# Substitutions in a nanobody against a Carnobacterium DUF1033 domain-containing protein

The nanobody covered a target surface formed by a helix rich in aromatic residues, the strand that follows it, and the adjoining loops.

Target, the DUF1033 domain-containing protein: MFQVIELQGEYEPWWFFDDWKEQISQIKTFEIFDEALIDYQKKFELLYNEFPSYQTKKQYLAAFWDDEQNEYCPECEDDIQLFHSVMLLKEYNVIE

Starting nanobody: QVQLVESGGGSVQAGGSLRLSCAASGRISELDQIAWFRQAPGKERENVAVIFLTIGITYYAESVKGRFTISRDNAKNTVYLQMNSLKPEDTAVYYCAAGEKDLPRHRHLGDYDYWGQGTQVTVSS

Predicted structure:
């Protein structure tokens, strides 16, 4: 099973901190890799066109942001960068 | 160490077509994307098209959408820019650029790691 996962939060998706699932906004599951890849590509393209900055890791991990769209973090008493991310995982594991 | 070599530039009448090639060599397995940029006399260099090598997604500047197509061959070492319905305002030096994996990037800044020497495209009216 393959997962295409959308996230929004204070961390890029590749850190996988203990609470990383709290950033998830959408999960779509596929039995067939090529169908999951098409869905990942569509979401990647939407984010790429919407946000000026981005970073990719491995094959299918991507984070997108705009330096001018920050979120106030009460614990930090400062603004933090908000990331909009998409991942394609296999059995909830990173594809190398 | 990546080397990029452009070819396919030349002169053509308005409405014509050209196909640019970007041949990559060296440590190409570390590349995430290849892009075409262009620079007209007296203007800033601008992004024309991007292809992401692993995921196959493409991006086009609004000024070239529907007229230009970026693609790569099966060997993955050469990227093409098919330019159709050319206009005099497409006259520029066209550069191939490549970006390494895992680096943060700004879509408009041309912060690519490797650049070719450029190939001239001239479109006469």
């Amino acid at each position: 099973m393959f997962q295409v996962i959308e996230l929004q939060g204070e961390y890029e998706p590749w850190w996988f901190f203990d609470d990383w699932k709290e950033q998830i906004s959408q999960i779509k599951t596929f039995e067939i890799f090529d169908e999951a890849l098409i869905d990942y590509q569509k979401k990647f393209e939407l984010l790429y066109n919407e946000f000026p900055s981005y970073q990719t890791k491995k094959q299918y991990l991507a984070a997108f942001w705009d330096d001018e769209q920050n979120e106030y973090c009460p614990e930090c008493e400062d603004d933090i960068q908000l990331f909009h991310s998409v991942m394609l995982l296999k059995e909830y594991n990173v594809i190398e | 160490q990546v080397q990029l070599v452009e070819s396919g530039g030349g002169s053509v009448q308005a409405g014509g077509s050209l196909r640019l090639s970007c041949a990559a060599s060296g440590r190409i397995s570390e590349l995430d994307q290849i892009a075409w940029f262009r620079q007209a006399p007296g203007k800033e260099r601008e992004n024309v098209a991007v292809i992401f090598l692993t995921i196959g997604i493409t991006y086009y500047a609004e000024s070239v959408k529907g007229r230009f197509t970026i693609s790569r061959d099966n060997a993955k070492n050469t990227v093409y820019l098919q330019m159709n319905s050319l206009k005099p305002e497409d006259t520029a030096v066209y550069y191939c650029a490549a970006g390494e994996k895992d680096l943060p990037r700004h879509r408009h800044l041309g912060d690519y790691d490797y650049w070719g020497q450029g190939t001239q495209v001239t479109v006469s009216s």

All structures and binding effects were computed, not measured, and may be mistaken. Residues are numbered sequentially along each chain, without an antibody scheme. Each trial altered the best binder so far, the template, and was compared with it.

## 1. L103E and R105S

These CDR3 substitutions were predicted to destabilize the complex strongly. Binder position 103 remained peripheral, and S105 kept arginine's backbone hydrogen bond and packing with target Y54. Nearby, binder H106 moved from target P52 to S53 and W65, and binder R107 lost target N49, suggesting an unfavorable loop shift.

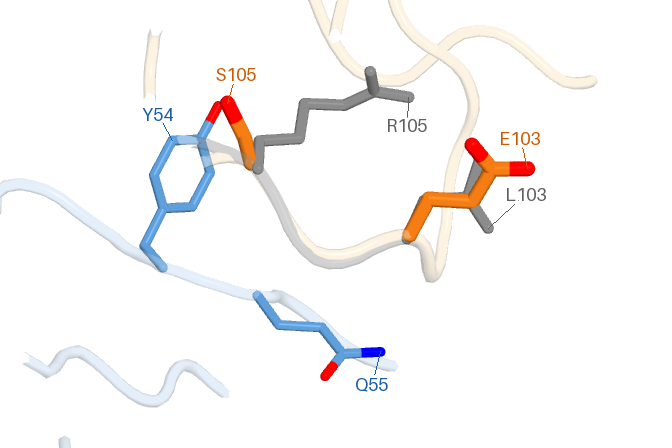
L103E and R105S are shown with old side chains in gray, new ones in orange, and target Y54 and Q55 in blue. Here and below, any dashes link polar atoms that lie close in one sampled model; a bond that most other predictions lack is treated as absent in the text.

## 2. Y59D and D102Y

This pair was predicted to destabilize the complex. Binder Y102 kept aspartate's contacts, but the shorter D59 reached target Y48 without N49. Binder T54 and R107 also lost packing. Removing the aromatic ring beside the helix may have contributed, although neither substitution was isolated.

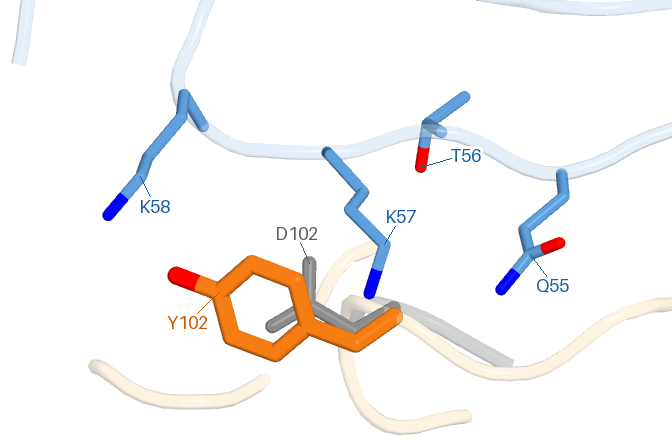
D102Y is shown beside target Q55, T56, K57 and K58.

## 3. L103H and P104Y

Together, these substitutions were predicted to destabilize the complex. Binder H103 only grazed the target. Binder P104 had rested against target Q55 and W65, whereas tyrosine retained only W65. Proline's compact, rigid ring may have fitted this site better.

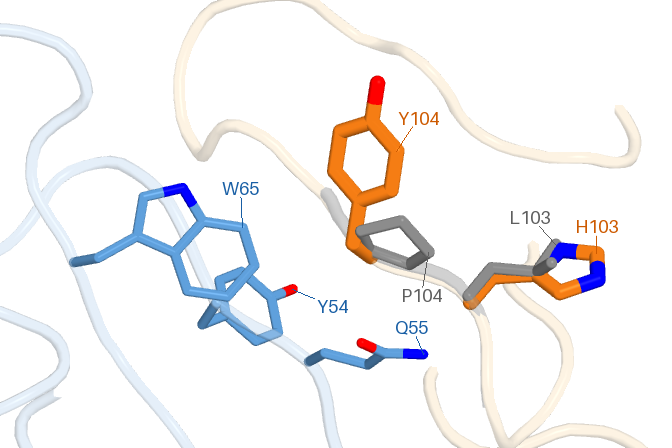
L103H and P104Y are shown with target Y54, Q55 and W65.

## 4. R107W

R107W was predicted to destabilize the complex strongly. The binder's arginine had packed against target Y48, N49 and P52 and hydrogen-bonded to their backbone. Tryptophan lay against target Y48 and Y54 without those bonds. Exposed carbonyls at the helix end probably suited arginine's flexible reach and hydrogen-bond donors.

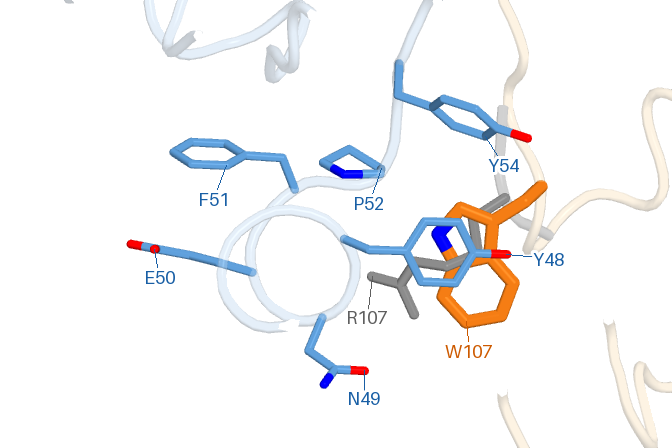
R107W is shown with target Y48 through P52, and Y54.

## 5. R105I

The prediction for R105I was a destabilized complex. Isoleucine preserved the backbone hydrogen bond and packing with target Y54. Binder Q33 gained packing on that tyrosine, while binder R107 lost packing on target N49. Branching near the backbone may have disturbed the loop.

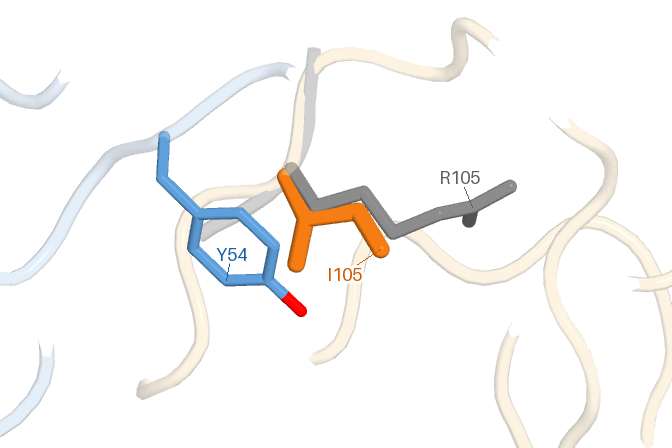
R105I is shown beside target Y54.

## 6. D32A and Q33H

These CDR1 substitutions were predicted to destabilize the complex strongly. Binder D32 and Q33 had hydrogen-bonded to target T56 and Y54, respectively. The variant could not be placed reliably, leaving its contacts and each substitution's share unknown.

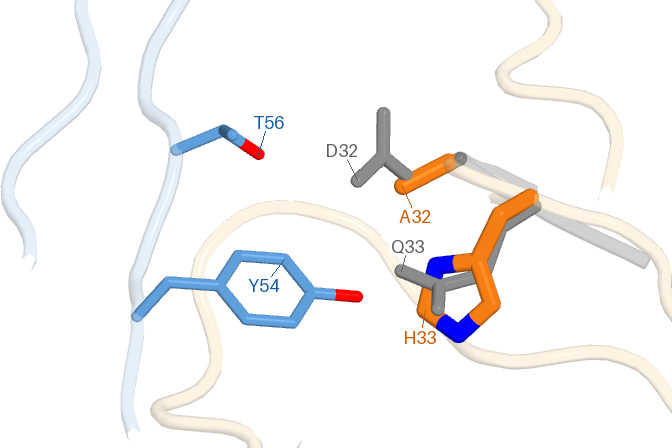
D32A and Q33H are shown with target Y54 and T56.

## 7. D32Y and L103V

This pair was predicted to stabilize the complex and entered the template. Binder Y32 traded aspartate's hydrogen bond to target T56 for packing on T56 and Q59 and a bond to the Q59 backbone. Binder D102 gained a bond to the target K58 backbone, while binder V103 stayed peripheral. Tyrosine's reach may have helped, but its effect was not separated from valine's.

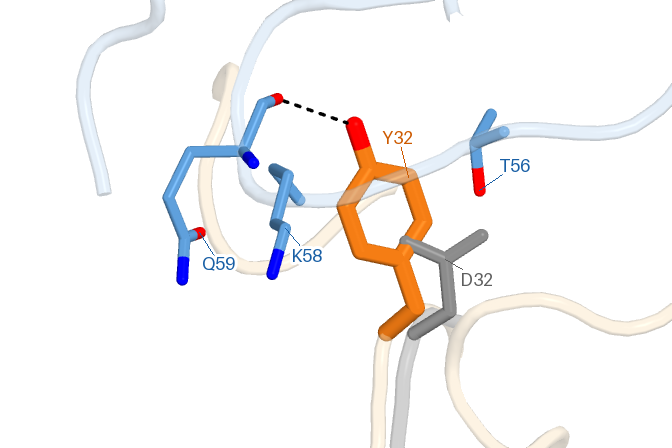
D32Y is shown with target T56, K58 and Q59.

## 8. G56D and H106N

These substitutions were predicted to leave stability about unchanged and were not kept. Binder D56 brushed target Q41, where glycine had made no lasting contact. Binder N106 kept packing on target P52 and added a hydrogen bond to S53, but binder T54 lost its bond to target Q59. Gains and losses may have cancelled.

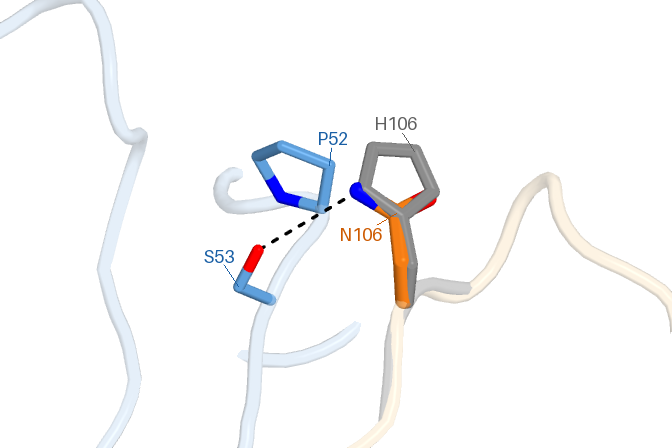
H106N is shown with target P52 and S53.

## 9. Y32S and V103E

Predicted stability was about the same with this pair, and the template stood. Binder S32 lost tyrosine's contacts, E103 remained marginal, and binder T54 and D102 lost hydrogen bonds to target Q59 and K58, respectively. The contacts did not explain this tolerance, which cautioned against treating Y32 as essential.

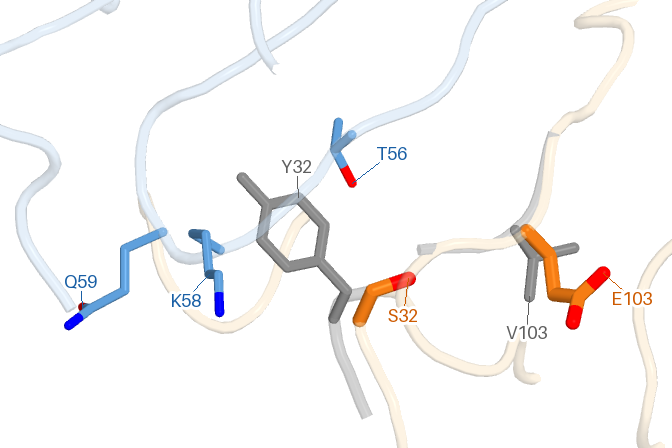
Y32S and V103E are shown with target T56, K58 and Q59.

## 10. Y32P and P104M

Strong destabilization of the complex was predicted for this pair. No dependable binding arrangement emerged. Binder Y32 had contacted target T56 and Q59, and binder P104 had contacted target Q55 and W65. Because proline restricts the backbone, either adding it to CDR1 or removing it from CDR3 could have reshaped a loop.

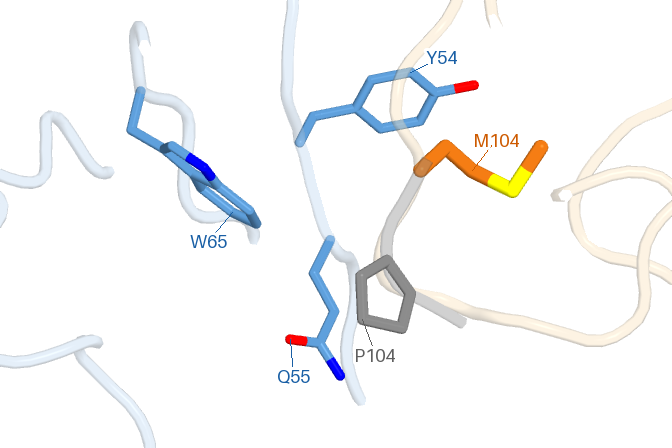
P104M is overlaid on the template's pose, with target Y54, Q55 and W65.

## 11. T54S and V103L

These substitutions were predicted to destabilize the complex. Binder S54 kept the hydrogen bond to target Q59 but lost packing on target Q59 and Y60, consistent with removing threonine's methyl group. Binder L103 made only glancing contact, though a cost from that reversion could not be excluded.

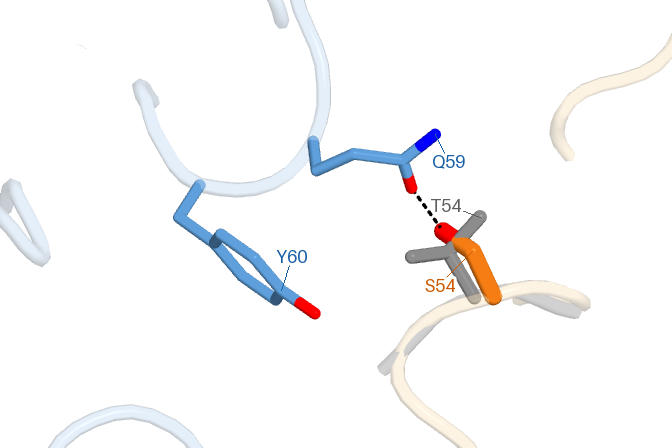
T54S is shown with target Q59 and Y60.

## 12. Q33H

On its own, Q33H was predicted to destabilize the complex strongly. The binder's glutamine had hydrogen-bonded to target Y54, and the variant had no reliable placement. The shorter, stiffer histidine probably could not reproduce that geometry. This substitution could also have accounted for trial 6.

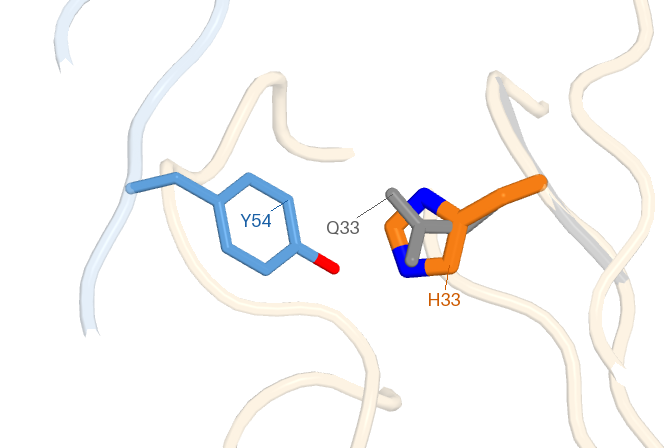
Q33H is overlaid on the template's pose beside target Y54.

## 13. K101A and H106N

This pair was predicted to stabilize the complex and was carried forward. Binder position 101 shifted its faint contact from target Q59 to T56, and binder N106 packed on target P52 as histidine had. Binder F52 lost target Y54, and binder D102 lost its bond to target K58, so the contacts did not explain the gain. H106N had also appeared in the neutral trial 8, hinting at a benefit from removing lysine without establishing it.

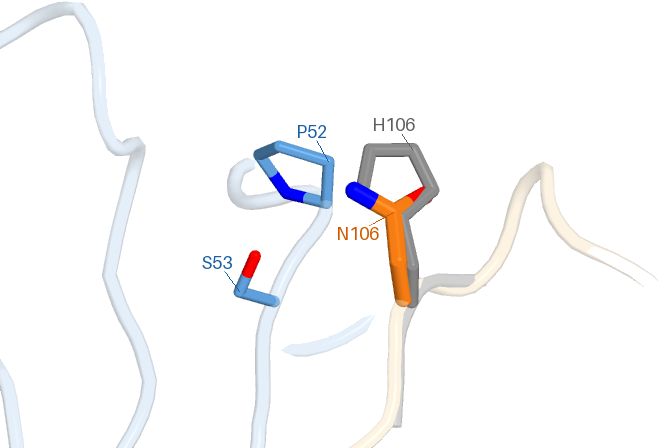
H106N is shown beside target P52 and S53.

## 14. Y59Q and R105L

These substitutions were predicted to destabilize the complex strongly. Binder Y59 had lain against target Y48 and N49, and binder R105 against target Y54. The variant's placement was uncertain, but both positions had figured in earlier setbacks, so either could have contributed.

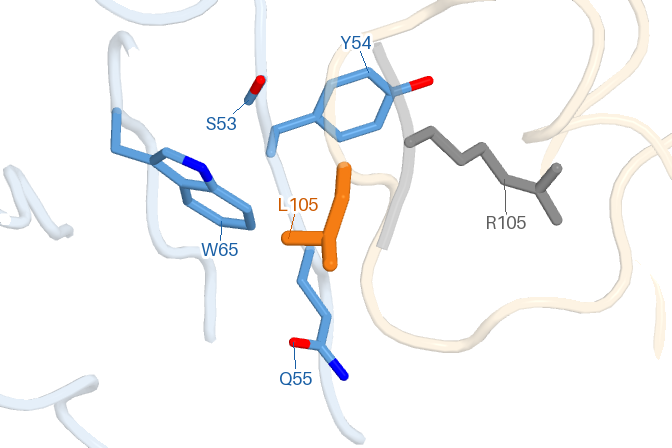
R105L is overlaid on the template's pose, with target S53, Y54, Q55 and W65.

## 15. I57L

I57L was predicted to stabilize the complex and joined the template. In CDR2, leucine packed against the same target helix residues as isoleucine: Q41, F44 and E45. Binder Y59 lost packing on target N49. With no new packing partners, the gain may have reflected a better fit of leucine's differently branched side chain.

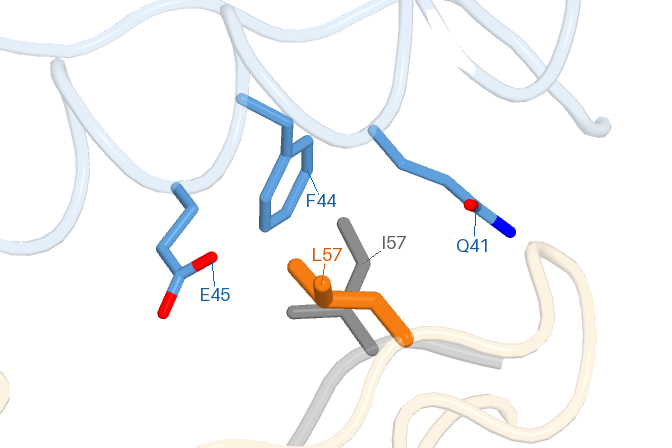
I57L is shown with target Q41, F44 and E45.

## 16. L57S

L57S was predicted to leave stability essentially unchanged and was not adopted. Serine lost packing on target Q41, kept F44 and E45, and hydrogen-bonded to E45. The backbone of binder T58 also bonded to that glutamate, and binder T54 and Y59 gained packing. These additions apparently offset the smaller hydrophobic surface.

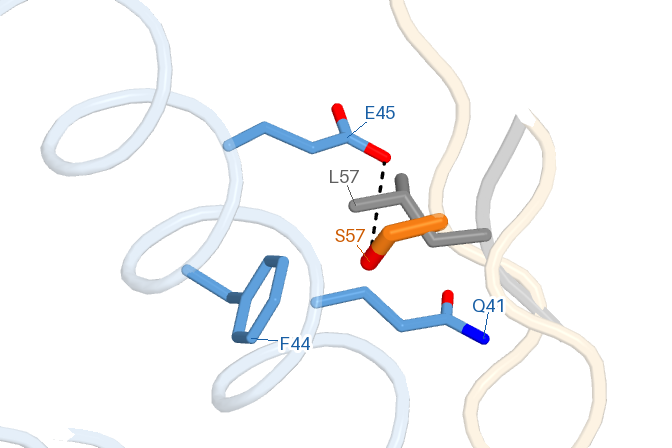
L57S is shown with target Q41, F44 and E45.

## 17. V103E

No appreciable change in stability was predicted for V103E, so the template kept valine. Both side chains only skimmed target Y54 and Q55, probably leaving room for a charge. This tolerance implicated R105S in trial 1, although the template then was different.

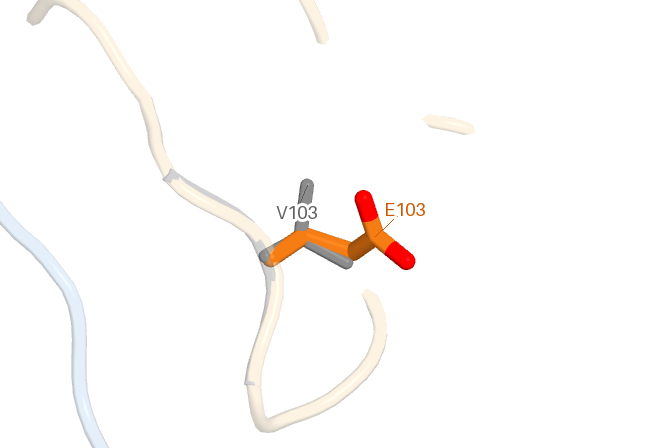
V103E is shown with no target residue near enough to draw.

## 18. D102L and R105W

This pair was predicted to destabilize the complex strongly. Binder D102 and R105 had formed backbone-to-backbone hydrogen bonds with target T56 and Y54, respectively. The variant yielded no trustworthy pose. Its bulky hydrophobic side chains may have disrupted that pairing.

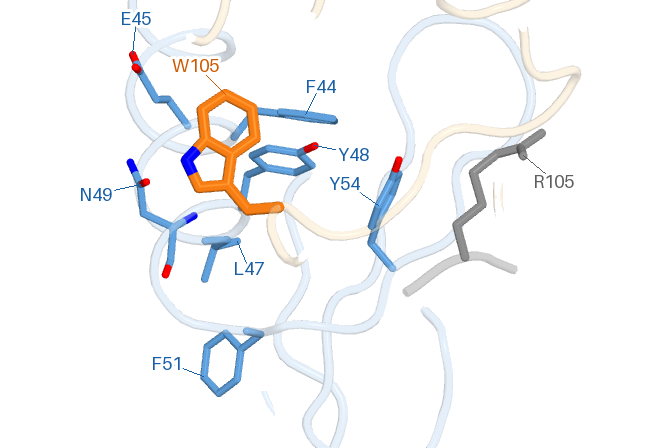
R105W is overlaid on the template's pose, with target residues including F44, Y48, F51 and Y54.

## The best design and what the target favored

The best design came from trial 15 and carried D32Y, I57L, K101A, L103V and H106N. Its complex was predicted to be far more stable than the starting one, with a confidently modelled interface.

Final nanobody: QVQLVESGGGSVQAGGSLRLSCAASGRISELYQIAWFRQAPGKERENVAVIFLTIGLTYYAESVKGRFTISRDNAKNTVYLQMNSLKPEDTAVYYCAAGEADVPRNRHLGDYDYWGQGTQVTVSS

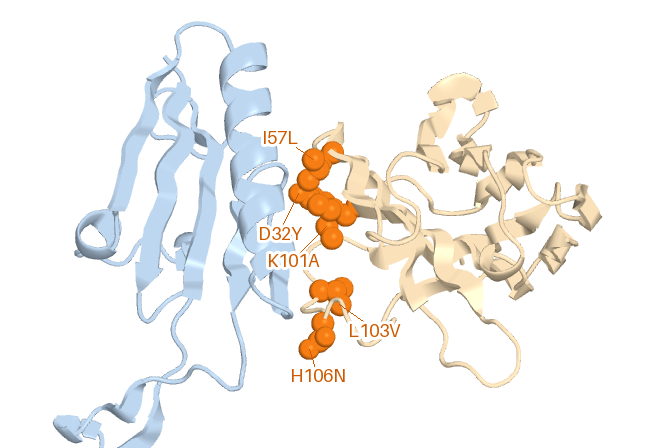
The final complex is shown with the target pale blue, the binder pale orange, and substituted side chains as orange spheres.

Along the target helix, the predictions favored hydrophobic packing from CDR2. Binder F52 and I55, never varied, together covered target Y40, F44, Y48 and Y60. At binder position 57, leucine surpassed isoleucine, and a hydrogen-bonding serine did about as well as leucine. Paired substitutions supported keeping binder T54 and Y59.

At the helix end and along the strand, the predictions favored well-placed hydrogen bonds: binder Q33 to target Y54, binder R107 to the target backbone, and backbone pairing through binder D102 and R105, with P104 packed alongside. Binder positions 32, 103 and 106 were more permissive, and alanine at 101 was favored together with asparagine at 106. The predictions argued against histidine at 33, tryptophan at 107 and replacing R105, and, less conclusively, against adding proline at 32 or removing it at 104.